Redesigning a minibinder against a tetratricopeptide repeat protein

The target was a tetratricopeptide repeat protein from Chloroflexota.

Target sequence: MNNQQDMDAKIGQAWKAHYDGDDASAVEMFLQLVEEDPNNIDALWGLGLSYRDLDDLENAVQAFQRVKELVTRLLETEAGELGRYFMLNRMVDQQLQQIGDFLG

Starting binder sequence: MVEELIKRAEKILERTEKIEEKHLKKALENIAYWGLWMGLFENFPDFMEKLIEKLEEAGGKLSKEEIEDAEEILEGAEKFLEELEKILKK

This is the structural model for those sequences.
Amino acid sequence: MNNQQDMDAKIGQAWKAHYDGDDASAVEMFLQLVEEDPNNIDALWGLGLSYRDLDDLENAVQAFQRVKELVTRLLETEAGELGRYFMLNRMVDQQLQQIGDFLG
Amino acid sequence: MVEELIKRAEKILERTEKIEEKHLKKALENIAYWGLWMGLFENFPDFMEKLIEKLEEAGGKLSKEEIEDAEEILEGAEKFLEELEKILKK
């Protein structure tokens, strides 16, 4: 049974793997987090970046599209007043545009 | 008007230079909830650089809507950095 402390530790470990350049491990960890909570926007953002680092652009796009869907809804709530979600919305658009330009 | 937007974006980039990468990794180990923050900051300088490039290439030929969009982005970026800076100082 995951609790808040256990979830925070798993998220931190996944991001550390990503920042250390071990994106194969990061993808595995972020996928587990998404399985536990399919609306985990932090894990989905990390998953997209880690897939992109691995040059798995199709899966990166899928993860980024989920982020876009979720952040669009978050911007309609009190959480939408946070600069981080505003920036996430704009930065995920940039990620999707960059991948689209590259694949085109 | 576009020059003012560019100067504002450049100031935002200068603020990011004060946030060293090692401090970001350290925050991730201590504040897992803030992993999203560090993940956003990983790509934030490139986002701002590309915005500056777009503004420079327009050469002052932005529509009113494009100017308003750029202003919204800059406001959001400044808010994001304020939030991040508060977290990193703790």

All structures, gains, losses and neutral effects described here were computed, not measured.

Round 1. The replacement W37S removed a tryptophan in binder helix 2 that lay against target R84. The prediction was essentially unchanged, and the starting binder remained the parent sequence. Serine only grazed R84, suggesting that the large ring had contributed little there.

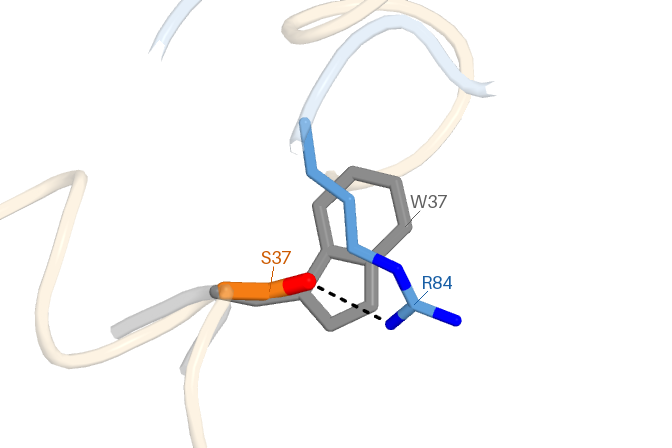
W37S near target R84, with the old side chain in gray, the new one in orange and the target residue in blue. Each close-up shows one of several predicted models, with close polar atoms joined by dashes; the discussion ignores those that don't recur across predictions.

Round 2. In binder helix 3, E72Q neutralized a glutamate that formed a salt bridge with target R90. The variant finished level in silico and was not kept. Glutamine still hydrogen-bonded to R90, which may have made up for the lost charge pairing.

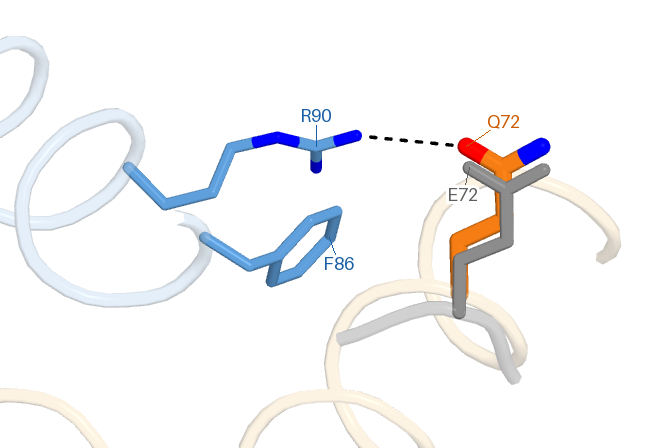
E72Q beside target F86 and R90.

Round 3. F47Y added a hydroxyl to a helix 2 ring nestled among target M87, R90, M91 and Q94. The variant outperformed the parent sequence in silico and took its place. Tyrosine touched the same residues, so the contacts did not explain the gain, though a polar tip may suit a site where methionines adjoin arginine and glutamine.

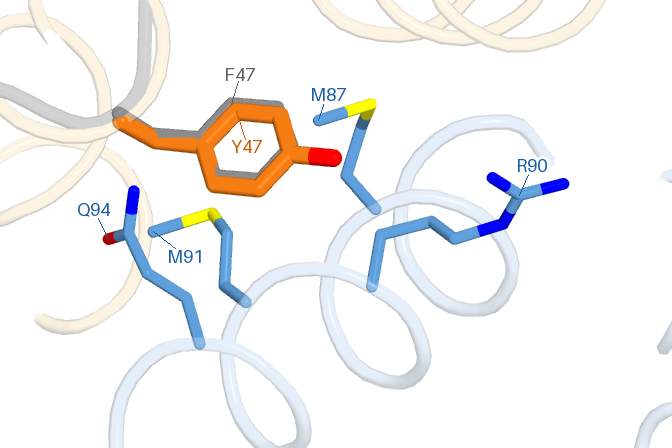
F47Y among target M87, R90, M91 and Q94.

Round 4. Y47W exchanged that tyrosine, with its contacts to target M87, R90, M91 and Q94, for a larger aromatic residue. It came out far behind in the prediction, and Y47 stayed. Tryptophan kept M87 and R90 but lost M91 and Q94, probably because its fused rings could not settle into the same space.

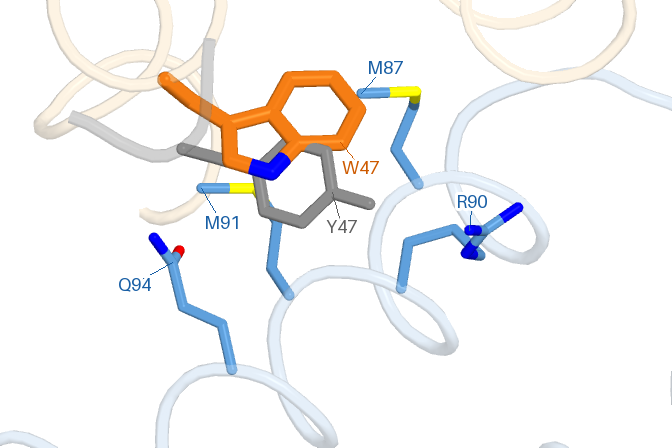
Y47W among target M87, R90, M91 and Q94.

Round 5. F80Y placed a hydroxyl on the helix 3 phenylalanine that rested against target G83, R84 and M87. It was expected neither to help nor to hurt, and F80 was retained. Tyrosine made the same contacts, so the shared ring seemed to be what counted.

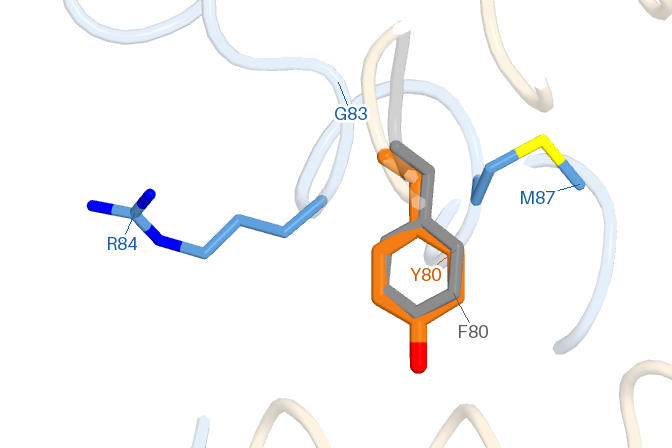
F80Y against target G83, R84 and M87.

Round 6. W34M/G39Q altered two positions in helix 2. Binder W34 had no stable target contact, while the backbone of G39 hydrogen-bonded to target Y19 and W45. The pair came out ahead in the prediction and joined F47Y in the parent sequence. M34 lay against target K16 and Y19, and Q39 against W15 and D42. Binder I31 also reached target A9 and Q13, and binder W37 traded R84 for Y19. Broader contact with the target's N-terminal helix may have outweighed the lost backbone hydrogen bonds, but neither replacement could be credited alone.

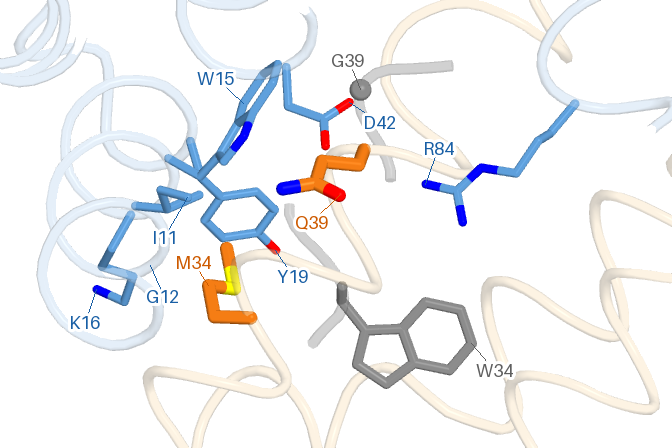
W34M/G39Q with target residues including W15, K16, Y19, D42 and R84.

Round 7. Y47L/F80D removed the rings of binder Y47, which touched target M87, R90, M91 and Q94, and binder F80, which touched G83, R84 and M87. By the model, the variant was far less likely to bind, and it was dropped. It could not be placed reliably on the target. Losing both rings around M87 and putting a charge in a packed site were plausible causes, though their effects could not be separated.

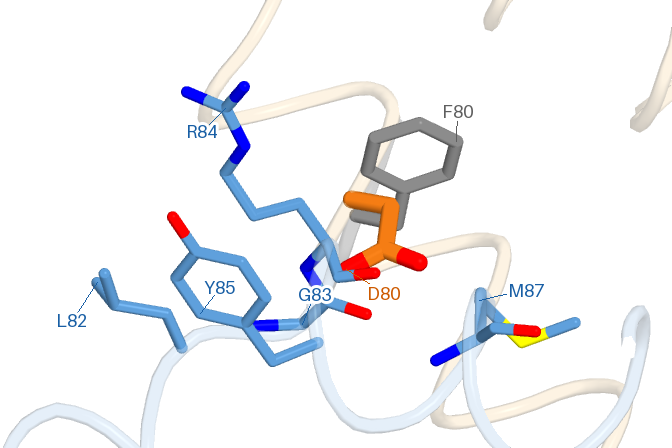
F80D, with the variant overlaid on the parent sequence's pose, near target L82, G83, R84, Y85 and M87.

Round 8. A32P put proline in place of a helix 2 alanine that contacted target D8. It underperformed badly in silico and was discarded. Proline made no lasting target contact, the binder shifted, and its I31 left target A9, G12 and Q13. Proline lacks the backbone NH used in helical hydrogen bonds, so it may have distorted this stretch.

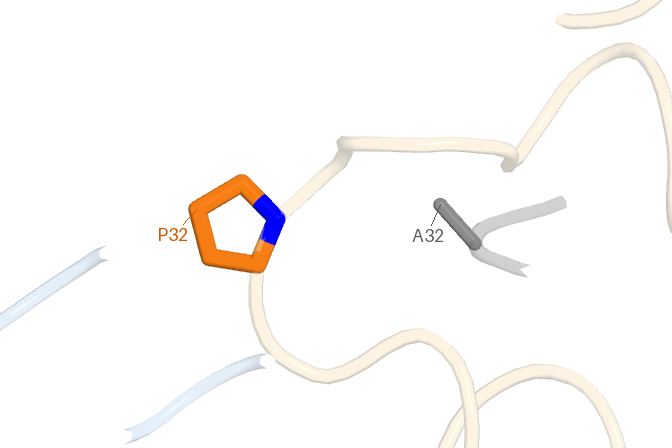
A32P, with the old binder overlaid on the new pose and no target residue near enough to draw.

Round 9. Further along helix 2, K50P replaced a lysine that only brushed target Q94 and Q98. The replacement was expected to hurt greatly, so K50 stayed. Proline still skimmed Q94, but distant contacts rearranged: binder I31 lost target A9 and K16, and binder W37 lost Y19. A disturbed helix seemed a likelier cause than the loss of lysine's faint contacts.

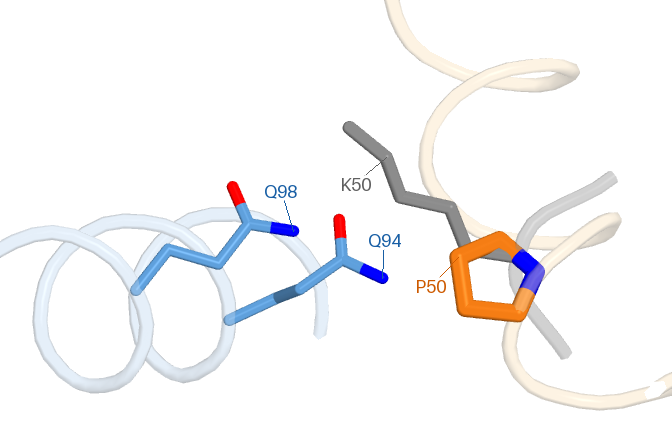
K50P near target Q94 and Q98.

Round 10. I31Y enlarged a helix 2 residue that fitted against target A9, G12, Q13 and K16. The variant came out behind in the prediction and was set aside. Tyrosine kept all but K16, while binder M34 and W37 both lost target Y19. The ring was perhaps too bulky for the close approach that the target's small A9 and G12 allowed.

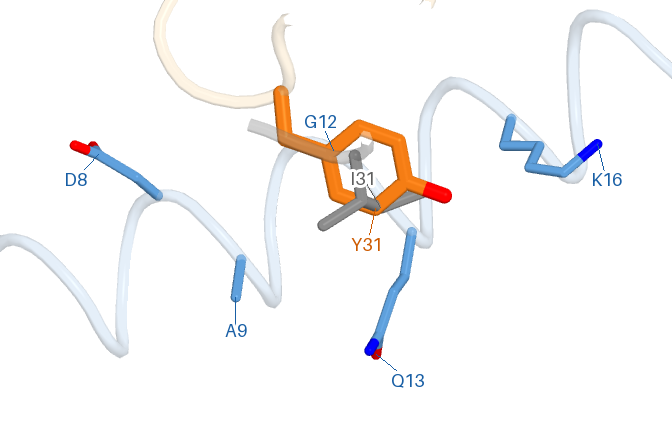
I31Y beside target D8, A9, G12, Q13 and K16.

Round 11. N43S shortened a polar side chain in helix 2 that touched target W45 and M91. The model rated the variant more likely to bind, and it became the parent sequence. Serine kept both contacts, while binder F44 lost its contact with M91. A smaller residue may have fitted more easily, but the contacts offered no clear explanation.

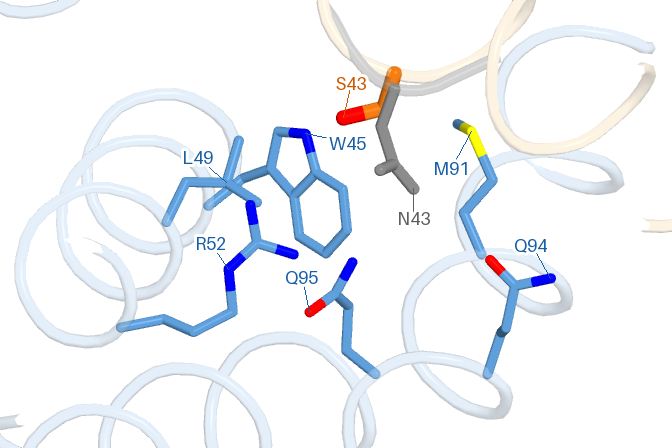
N43S with target W45, L49, R52, M91, Q94 and Q95.

Round 12. L28Q/K79R changed a helix 1 leucine that leaned on target Y19, and a helix 3 lysine that touched target G83 and hydrogen-bonded to the E81 backbone. The pair fell far behind in the prediction and was rejected. Arginine preserved the lysine's contacts, whereas glutamine hardly reached Y19. Binder W37 also lost Y19, and binder E42 came close to the like-charged target D53. Weaker nonpolar packing around Y19 was a possible cause, although neither replacement was tested alone.

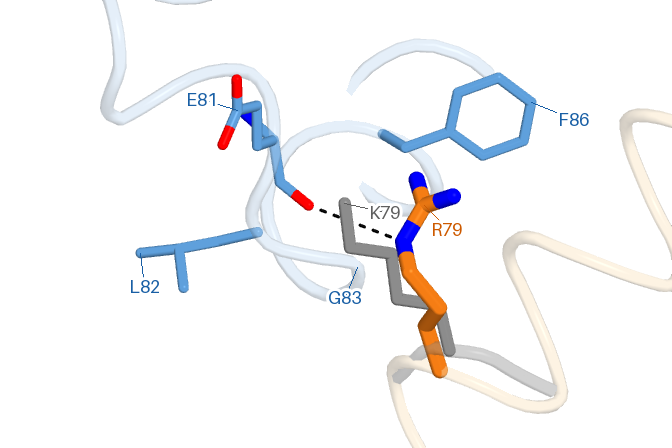
K79R near target E81, L82, G83 and F86.

Round 13. K79L/F80Y changed neighbors in helix 3, where K79 contacted target E81 and G83, and F80 contacted G83, R84 and M87. The variant roughly matched the parent sequence in silico and was not adopted. Leucine gave up the hydrogen bond to E81 and lay against L82 and G83, while tyrosine kept the ring's contacts. Nonpolar contact may have offset the lost bond.

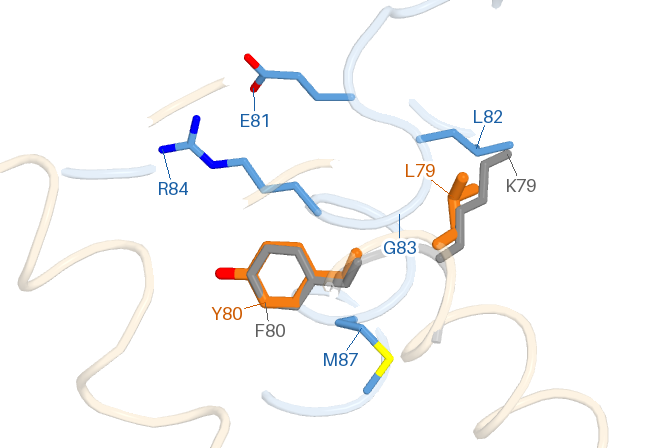
K79L/F80Y beside target E81, L82, G83, R84 and M87.

Round 14. L28K introduced a charge where the helix 1 leucine met target Y19. It underperformed by a wide margin in silico, and L28 was retained. Lysine touched Y19 and even hydrogen-bonded to it, but binder A32, M34 and W37 lost target D8, K16 and Y19, respectively. In line with round 12, this suggested that a nonpolar residue here supported the surrounding interface in a way that a new hydrogen bond could not.

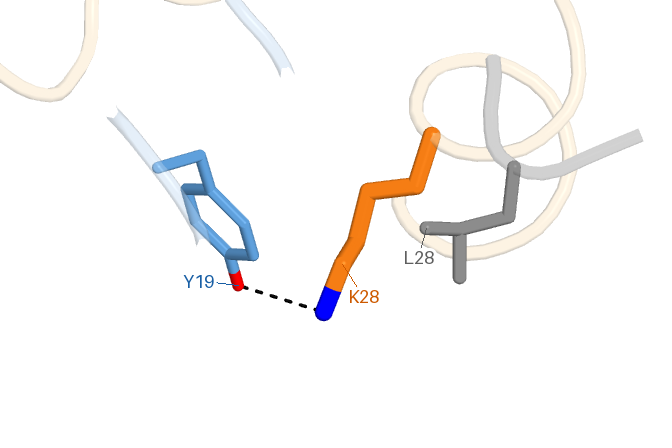
L28K next to target Y19.

Round 15. F80L swapped the helix 3 ring lying against target G83, R84 and M87 for a smaller, branched side chain. The variant was much less likely to bind, by the model, and was not kept. Leucine reached the same residues, although binder S43 lost target M91 and binder E72 lost F86. Since tyrosine had been tolerated, the site probably needed a broad, flat ring to cover the surface beside the target's glycine.

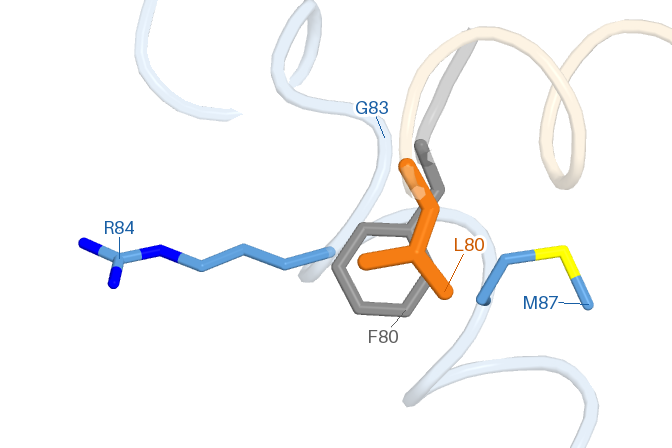
F80L against target G83, R84 and M87.

Round 16. F44L/Y47K replaced two aromatic residues in helix 2: F44 touched target M87, and Y47 touched M87, R90, M91 and Q94. Together they were expected to hurt severely, and the parent sequence stood. Leucine still met M87, but lysine kept only M91, and the binder shifted, taking I31 away from target A9, G12 and Q13. Trading the Y47 ring for a positive charge near target R90 was a plausible cause, but F44L may also have contributed.

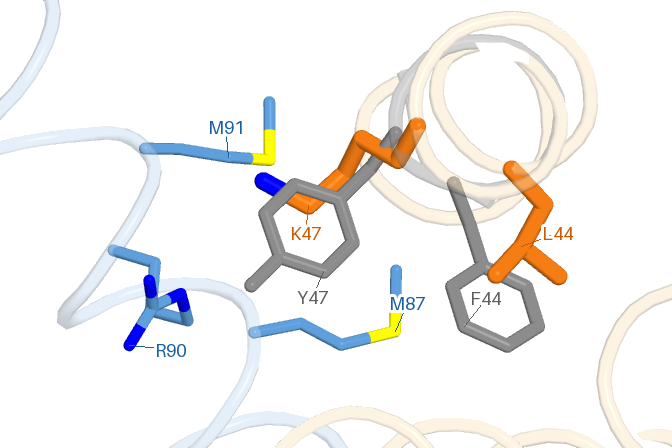
F44L/Y47K near target M87, R90 and M91, with the old binder overlaid on the new pose.

Round 17. K79L, this time alone, removed the helix 3 lysine that touched target G83 and hydrogen-bonded to the E81 backbone. The predicted effect was neutral, and K79 stayed. As in round 13, leucine rested on target L82 and G83, suggesting that the hydrogen bond was replaceable.

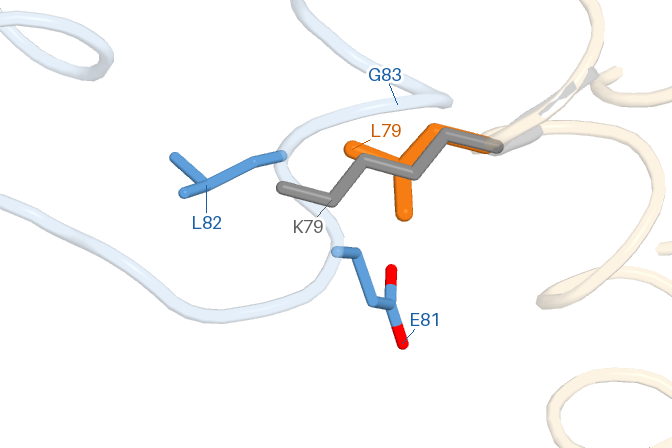
K79L beside target E81, L82 and G83.

The best design was the one from round 11, carrying W34M/G39Q/N43S/F47Y. It came out far ahead of the starting binder in the prediction, and its interface was modelled with confidence.

Final binder sequence: MVEELIKRAEKILERTEKIEEKHLKKALENIAYMGLWMQLFESFPDYMEKLIEKLEEAGGKLSKEEIEDAEEILEGAEKFLEELEKILKK

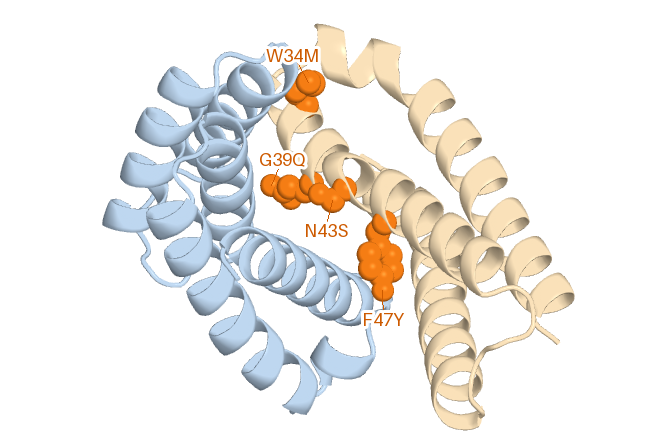
The final complex, with the target in pale blue, the binder in pale orange and the side chains that differ from the start as orange spheres.

Against this target, the predictions favored single aromatic rings around target M87: tyrosine at binder position 47, and phenylalanine or tyrosine at 80. Along the target helix running from D8 to Y19, they favored the binder's nonpolar L28 and I31, with M34 and Q39 as a pair. A small serine at 43 was preferred beside target W45 and M91. Binder D69 and E72 formed salt bridges with target R90, although glutamine served about as well at 72, as did leucine in place of K79. The predictions argued against proline at 32 or 50, lysine at 28, tyrosine at 31, tryptophan at 47 and leucine at 80, and against both combinations that removed the ring at 47.